# A nanobody against the ATP synthase epsilon chain

The site on the ATP synthase epsilon chain posed a problem of mixed chemistry. Its strands offered valine and leucine side chains, which favor being buried, close beside acidic and basic groups, which need water or a polar partner.

Target sequence: MATMQCDVVSVKESIYSGQVTMLIAKGAGGELGILPGHAPLVTLLQPGPIRVQLENGTEEIVYVSGGVLEVQPHVVTVLADTAIRADNLDEAAILEARKNAEQLLANQKSDLDSAAALASLSEISGQLETIRKIKNRAL

Starting nanobody: EVQLVESGGGLVQTGGSLRLSCTASGSISSFLAMGWYRQVPGTQYELVAGILKSGVARYEDSVKGRFTISRDNAKNTLYLQMNSLKPEDTGMYYCAGIDSRTGKQSWGQGTQVTVSS

Structure prediction before any mutation:
Amino acid sequence: MATMQCDVVSVKESIYSGQVTMLIAKGAGGELGILPGHAPLVTLLQPGPIRVQLENGTEEIVYVSGGVLEVQPHVVTVLADTAIRADNLDEAAILEARKNAEQLLANQKSDLDSAAALASLSEISGQLETIRKIKNRAL
Amino acid sequence: EVQLVESGGGLVQTGGSLRLSCTASGSISSFLAMGWYRQVPGTQYELVAGILKSGVARYEDSVKGRFTISRDNAKNTLYLQMNSLKPEDTGMYYCAGIDSRTGKQSWGQGTQVTVSS
């Protein structure tokens, strides 16, 4: 089974490093899947899950708030703005943050408040999507 | 362990330029990613820019077009060219990096950048 090196890092930490059979990420143009031997590619990432499939059939999931994906035939690298292993996301805190951002939109006084709330909701949506991937994986 | 030391900070007027340097005590050629964070006291660290070993770079939206990150592996130095500086760019700037061999992070002690109006 073909593998490639996968690194998910930010500037200050390494969140994942290992051999993988596939990486699935949310690119600027939509979801994309990277297999070993893929042609070189550089693309921006949307907030959401990075899923890596391992040779033993298990899947690791990392939330990223954004970043860049660099693909080479034998190496795939994510330079993330922020990243956290999906198992470490706090769903209760994320749902509270969504409630607060939705209340801000409902009570907005300016376009600046709306833009900030919409940006927060986009990141929150990616975090919740990542949590759903973890829950569905267990099934 | 590779140590990182920042330099090049200072006081500059709005619209001015500074070039930050980050010099390593050893080789940075094994660093998968390097970059700059900044902090105003009492706030969280903000990513300013990051760069992969390949030279692929990522910038925070508020600095795009004004800042340029680069790395010189032969000189074991990371740079941040800061142009068109604004008062909101004021902060302590930290160099950081991740070694691909060990997975260990390195941080500098920071250099102060102050942009006066």

Residues are numbered sequentially along each chain, not by an antibody scheme. All structures and changes in binding were computed, and none was measured.

In the starting model, the nanobody's CDR1 and CDR2 lay against the target's strands, while CDR3 and framework residues Tyr37 and Leu47 met the loop around target Val11. Each step applied one or more replacements to the best design so far and was ranked against it.

## The CDR loops at the strands and the Val11 loop

Leu32→Thr + Ala33→Met, in CDR1, ranked far worse. Leu32 had rested against target Asp7, Val9 and Thr77, while Ala33 grazed Val9, Ser10 and Leu79. The variant could not be placed reliably on the target. Lost nonpolar surface at 32 or added bulk at 33 could have been responsible.

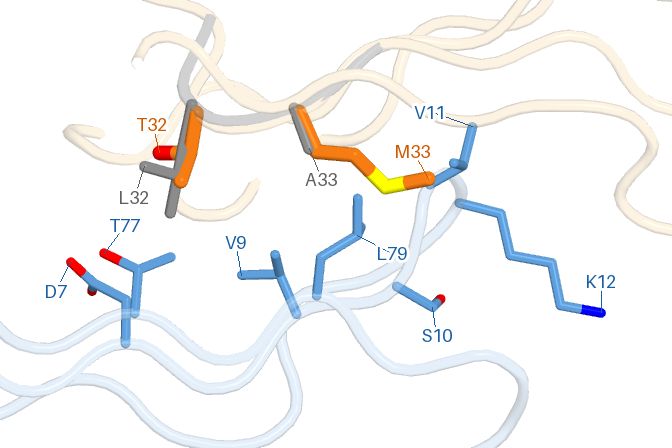
Leu32→Thr + Ala33→Met overlaid on the earlier pose near target Asp7, Val9, Thr77 and Leu79, with old side chains gray, new ones orange and target residues blue. Here and below, any dashes link polar atoms that lie close in one sampled model; the description keeps to bonds found in a majority of the models.

Ser54→Arg, in CDR2, ranked about the same and was not kept. Serine's hydrogen bond to target Glu70 gave way to a salt bridge, with added contact to Gln72. Either polar partner apparently served this carboxylate.

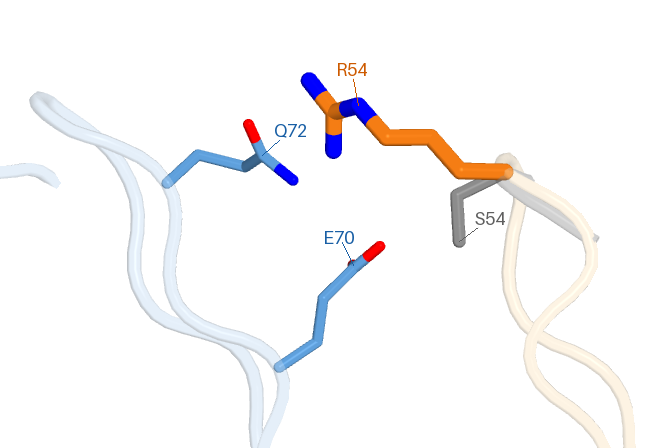
Ser54→Arg beside target Glu70 and Gln72.

Gln105→Asn, in CDR3, ranked better and was carried forward. Both amides touched target Lys12 and hydrogen-bonded to its backbone, but nanobody Ile98 now gained a backbone-to-backbone hydrogen bond with target Val11. The shorter side chain may have let CDR3 settle closer to the loop.

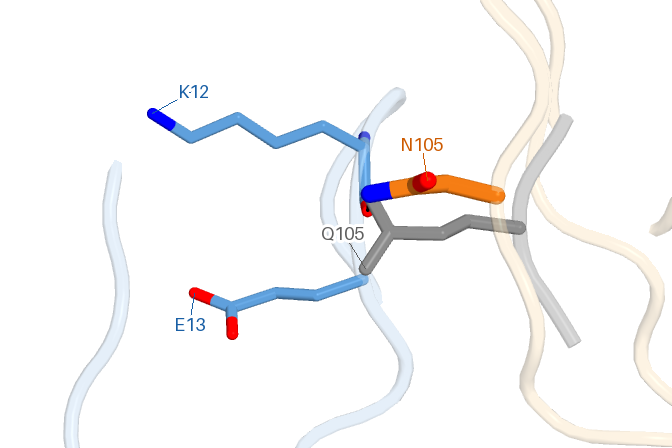
Gln105→Asn beside target Lys12 and Glu13.

With Ile51→Phe in CDR2, the design ranked far worse and had no dependable binding mode. Ile51 had only brushed target Leu79, so its contacts explained little. The ring may have disturbed the nanobody's own packing.

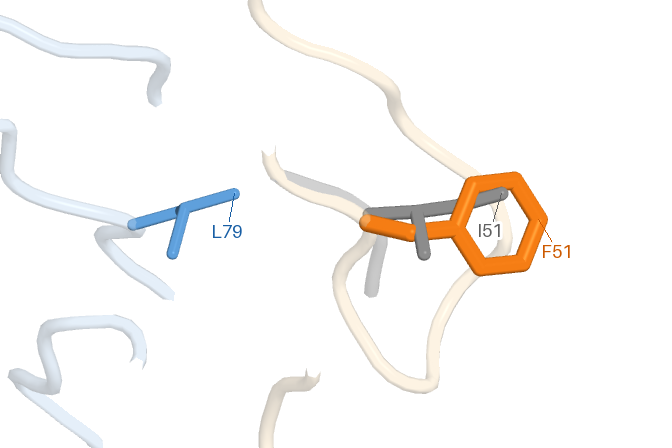
Ile51→Phe overlaid on the earlier pose near target Leu79.

Leu32→Phe also ranked far worse. Leucine had fitted against target Asp7, Val9 and Thr77, whereas phenylalanine yielded no convincing complex. Both are nonpolar, which suggested a limit on size or shape.

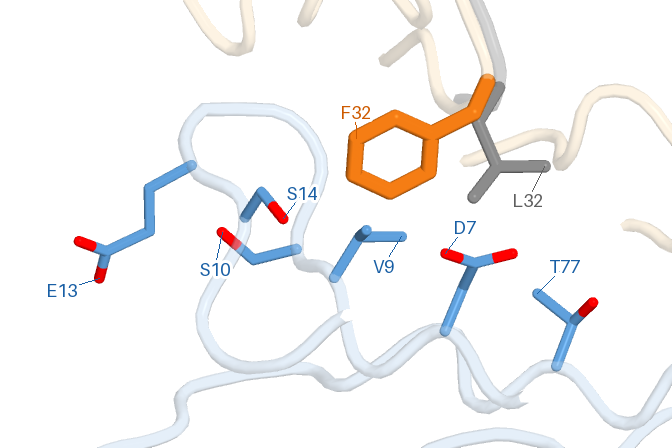
Leu32→Phe overlaid on the earlier pose near target Asp7, Val9 and Thr77.

Ile98→Leu, in CDR3, ranked better and joined Asn105 in the best design so far. Isoleucine had lain along target Val11, Lys12, Glu13 and Ser14. Leucine kept the backbone hydrogen bond to Val11 and the contacts with Glu13 and Ser14, but traded its packing against Val11 and Lys12 for Val9. Branching farther from the backbone probably helped it reach that nonpolar strand residue.

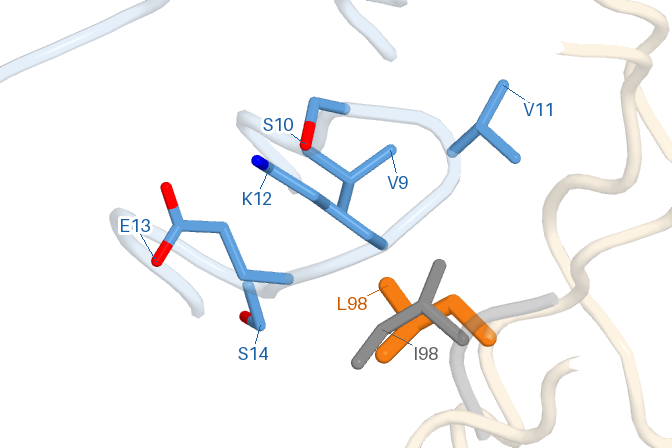
Ile98→Leu beside the target segment from Val9 to Ser14.

## Around target Asp81, Val11 and Ser14

Arg58→Leu, in CDR2, ranked far worse. Arginine had lain against target Gly67 and formed a salt bridge with Asp81. Leucine could not pair with that charge, and in a shifted pose it only skimmed Val42 and Val68. In this sequence, the salt bridge may have helped orient the nanobody.

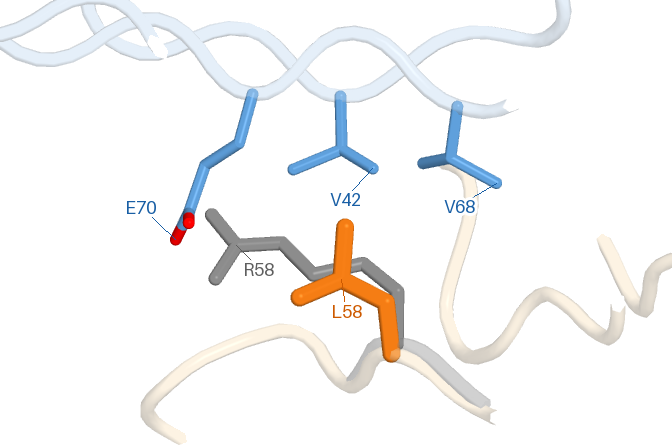
Arg58→Leu near target Val42, Val68 and Glu70, with the old binder overlaid on the new pose.

Gly35→Asp, in CDR1, likewise ranked far worse, leaving the complex uncertain. Glycine had made slight contact with target Val11. Aspartate presumably brought both bulk and charge into a tight, nonpolar space.

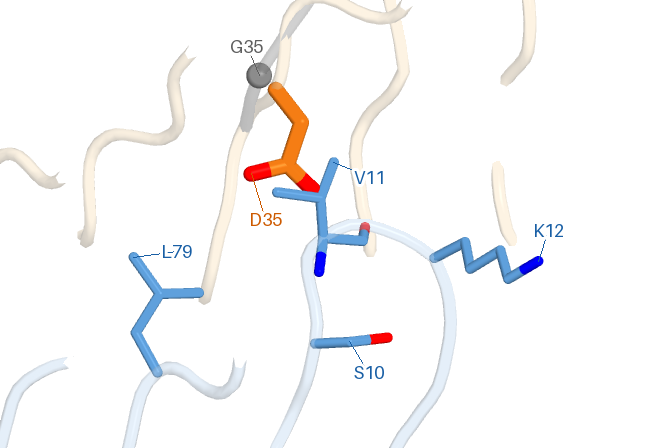
Gly35→Asp overlaid on the earlier pose near target Ser10, Val11 and Lys12.

The ranking was essentially unchanged by Gly103→Asn in CDR3, which was not retained. Glycine had no consistent target contact and asparagine merely grazed Ser14, as expected at the margin of an interface.

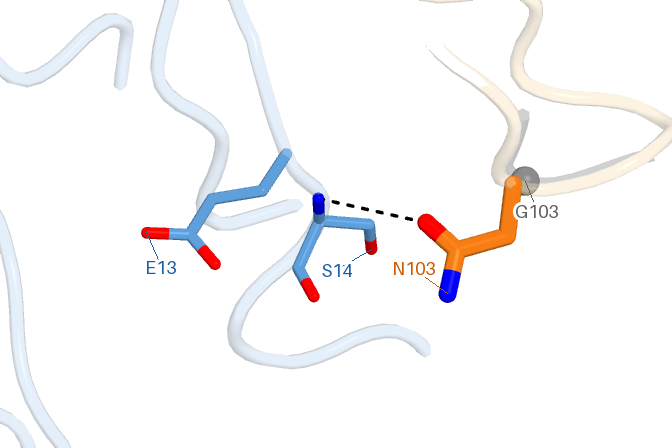
Gly103→Asn beside target Glu13 and Ser14.

## The acidic residues and the surface near target Val11

Gly35→Asp + Ser54→Gly ranked far worse and gave no reliable placement. Glycine at 54 lacked the hydroxyl that had bonded to target Glu70. However, Asp35, introduced near target Val11, had already been damaging alone, so the cost of losing that bond remained unknown.

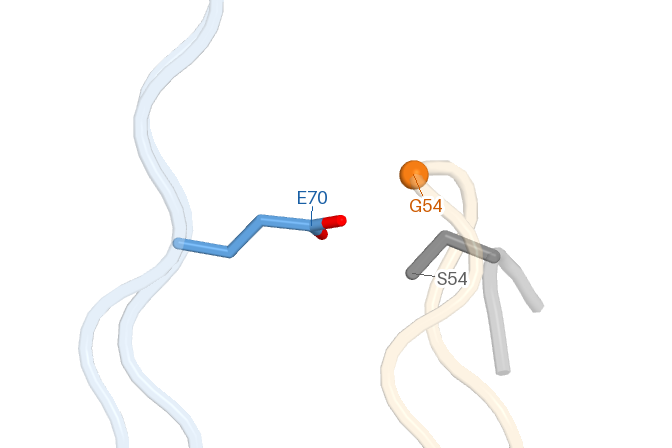
Ser54→Gly beside target Glu70.

Ser54→Lys + Arg58→Ile ranked far worse too, with no trustworthy pose. Lysine could in principle have replaced serine as a partner for target Glu70, as arginine had, but isoleucine could not preserve the salt bridge to Asp81. Position 58 was thus the likelier cause, although neither replacement was tested alone.

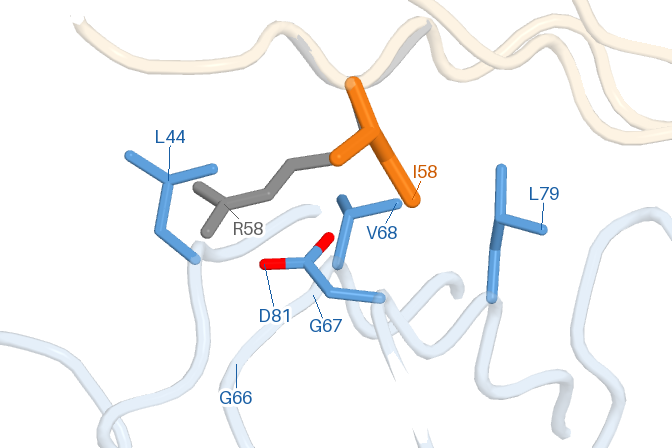
Arg58→Ile overlaid on the earlier pose near target Gly67, Leu79 and Asp81.

Gly35→Val ranked far worse. Valine made fuller contact with target Val11 than glycine had, but the pose moved: nanobody Leu47 lost target Asp81, and nanobody Val56 lost Val68 and Glu70. Since charged and nonpolar replacements had both fared badly, lack of room was the simplest explanation.

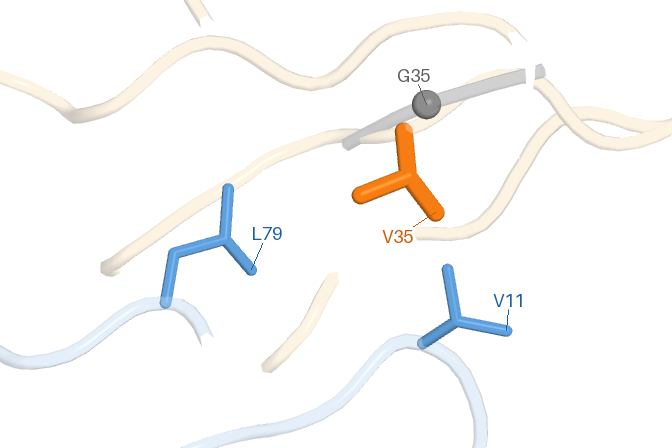
Gly35→Val beside target Val11 and Leu79.

For Ala33→Phe, the result was a far worse ranking and no settled complex. Alanine's light contacts with target Val9, Ser10, Val11 and Leu79 probably marked a close fit with no space for a ring.

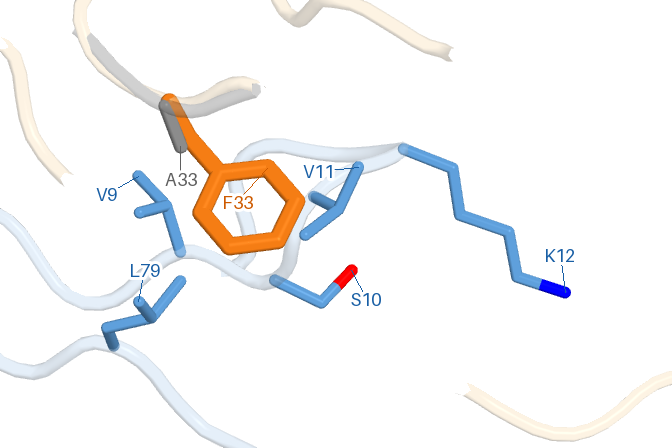
Ala33→Phe overlaid on the earlier pose near target Val9, Ser10, Val11 and Leu79.

## CDR1 and CDR2 across the target strands

Leu32→Ile + Arg58→Leu ranked better, and both replacements were adopted. Ile32 kept leucine's contacts with target Asp7, Val9 and Thr77. Leu58 gave up the salt bridge to Asp81 but stayed against Gly67 and reached Leu79 and Ala80, a suitable setting for an aliphatic side chain. Arg58→Leu alone had ranked far worse in the same background, so its effect depended on position 32. Ile32 may have subtly changed how the nanobody sat, but its unchanged contacts did not show how, and it was never tested alone.

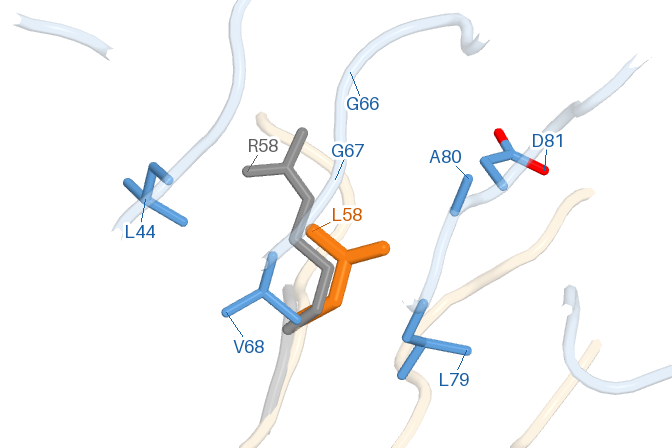
Arg58→Leu beside target Gly67, Leu79, Ala80 and Asp81.

Ile32→Phe + Ala57→Val ranked far worse and could not be positioned with confidence. Ile32 had met target Asp7, Val9 and Thr77, while Ala57, in CDR2, had just reached Val68. The earlier result with Phe32 pointed to the ring and left the effect of Val57 unresolved.

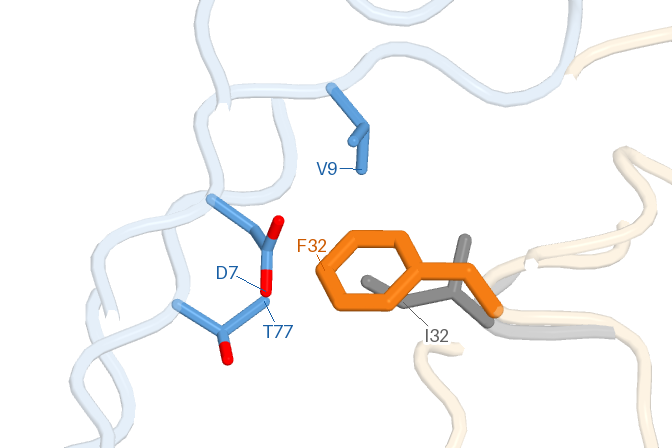
Ile32→Phe overlaid on the earlier pose near target Asp7, Val9 and Thr77.

Gly50→Asn, in CDR2, ranked far worse, again without a credible complex. Glycine had lightly touched target Val11 and Leu79, where a polar amide probably found neither room nor a hydrogen-bond partner.

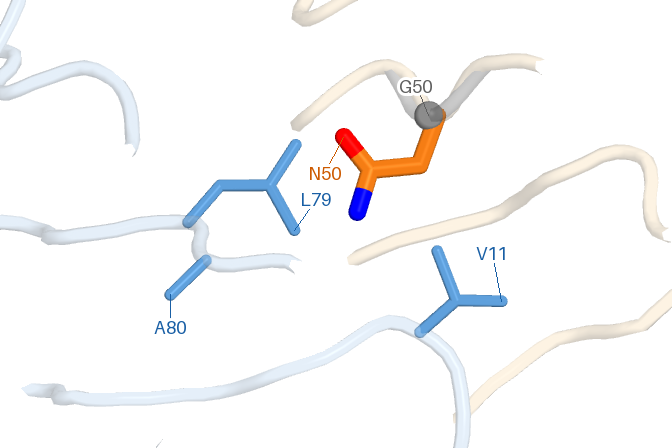
Gly50→Asn overlaid on the earlier pose near target Val11, Leu79 and Ala80.

## The interface as a whole

The best design overall carried Leu32→Ile + Arg58→Leu + Ile98→Leu + Gln105→Asn. It ranked far better than the starting nanobody, and its interface was predicted with confidence.

Final nanobody: EVQLVESGGGLVQTGGSLRLSCTASGSISSFIAMGWYRQVPGTQYELVAGILKSGVALYEDSVKGRFTISRDNAKNTLYLQMNSLKPEDTGMYYCAGLDSRTGKNSWGQGTQVTVSS

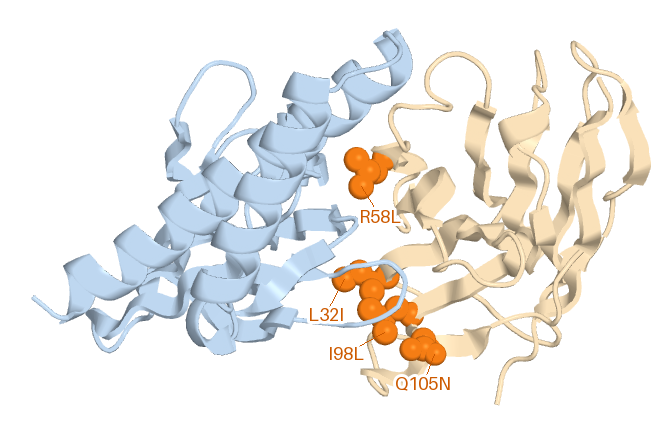
The final complex, with the target pale blue, the nanobody pale orange and side chains that differ from the start as orange spheres.

The predictions favored medium-sized aliphatic side chains over the target's strands: nanobody Ile32 and Leu98 at Val9, Leu52 and Leu58 at Leu79, and Val56 at Val42 and Val68. Nanobody Tyr37 and Leu47 covered target Val11. At position 58, leucine was favored only alongside Ile32, whereas designs with Leu32 fared better with arginine paired to target Asp81.

Among polar contacts, the predictions favored the short amide of nanobody Asn105 at the backbone of target Lys12, together with a backbone bond from position 98 to target Val11. Serine or arginine at 54 suited target Glu70. They disfavored aromatic rings at nanobody positions 32, 33 and 51, and added bulk at Gly35 or Gly50, where the target's Val11 appeared to need the space.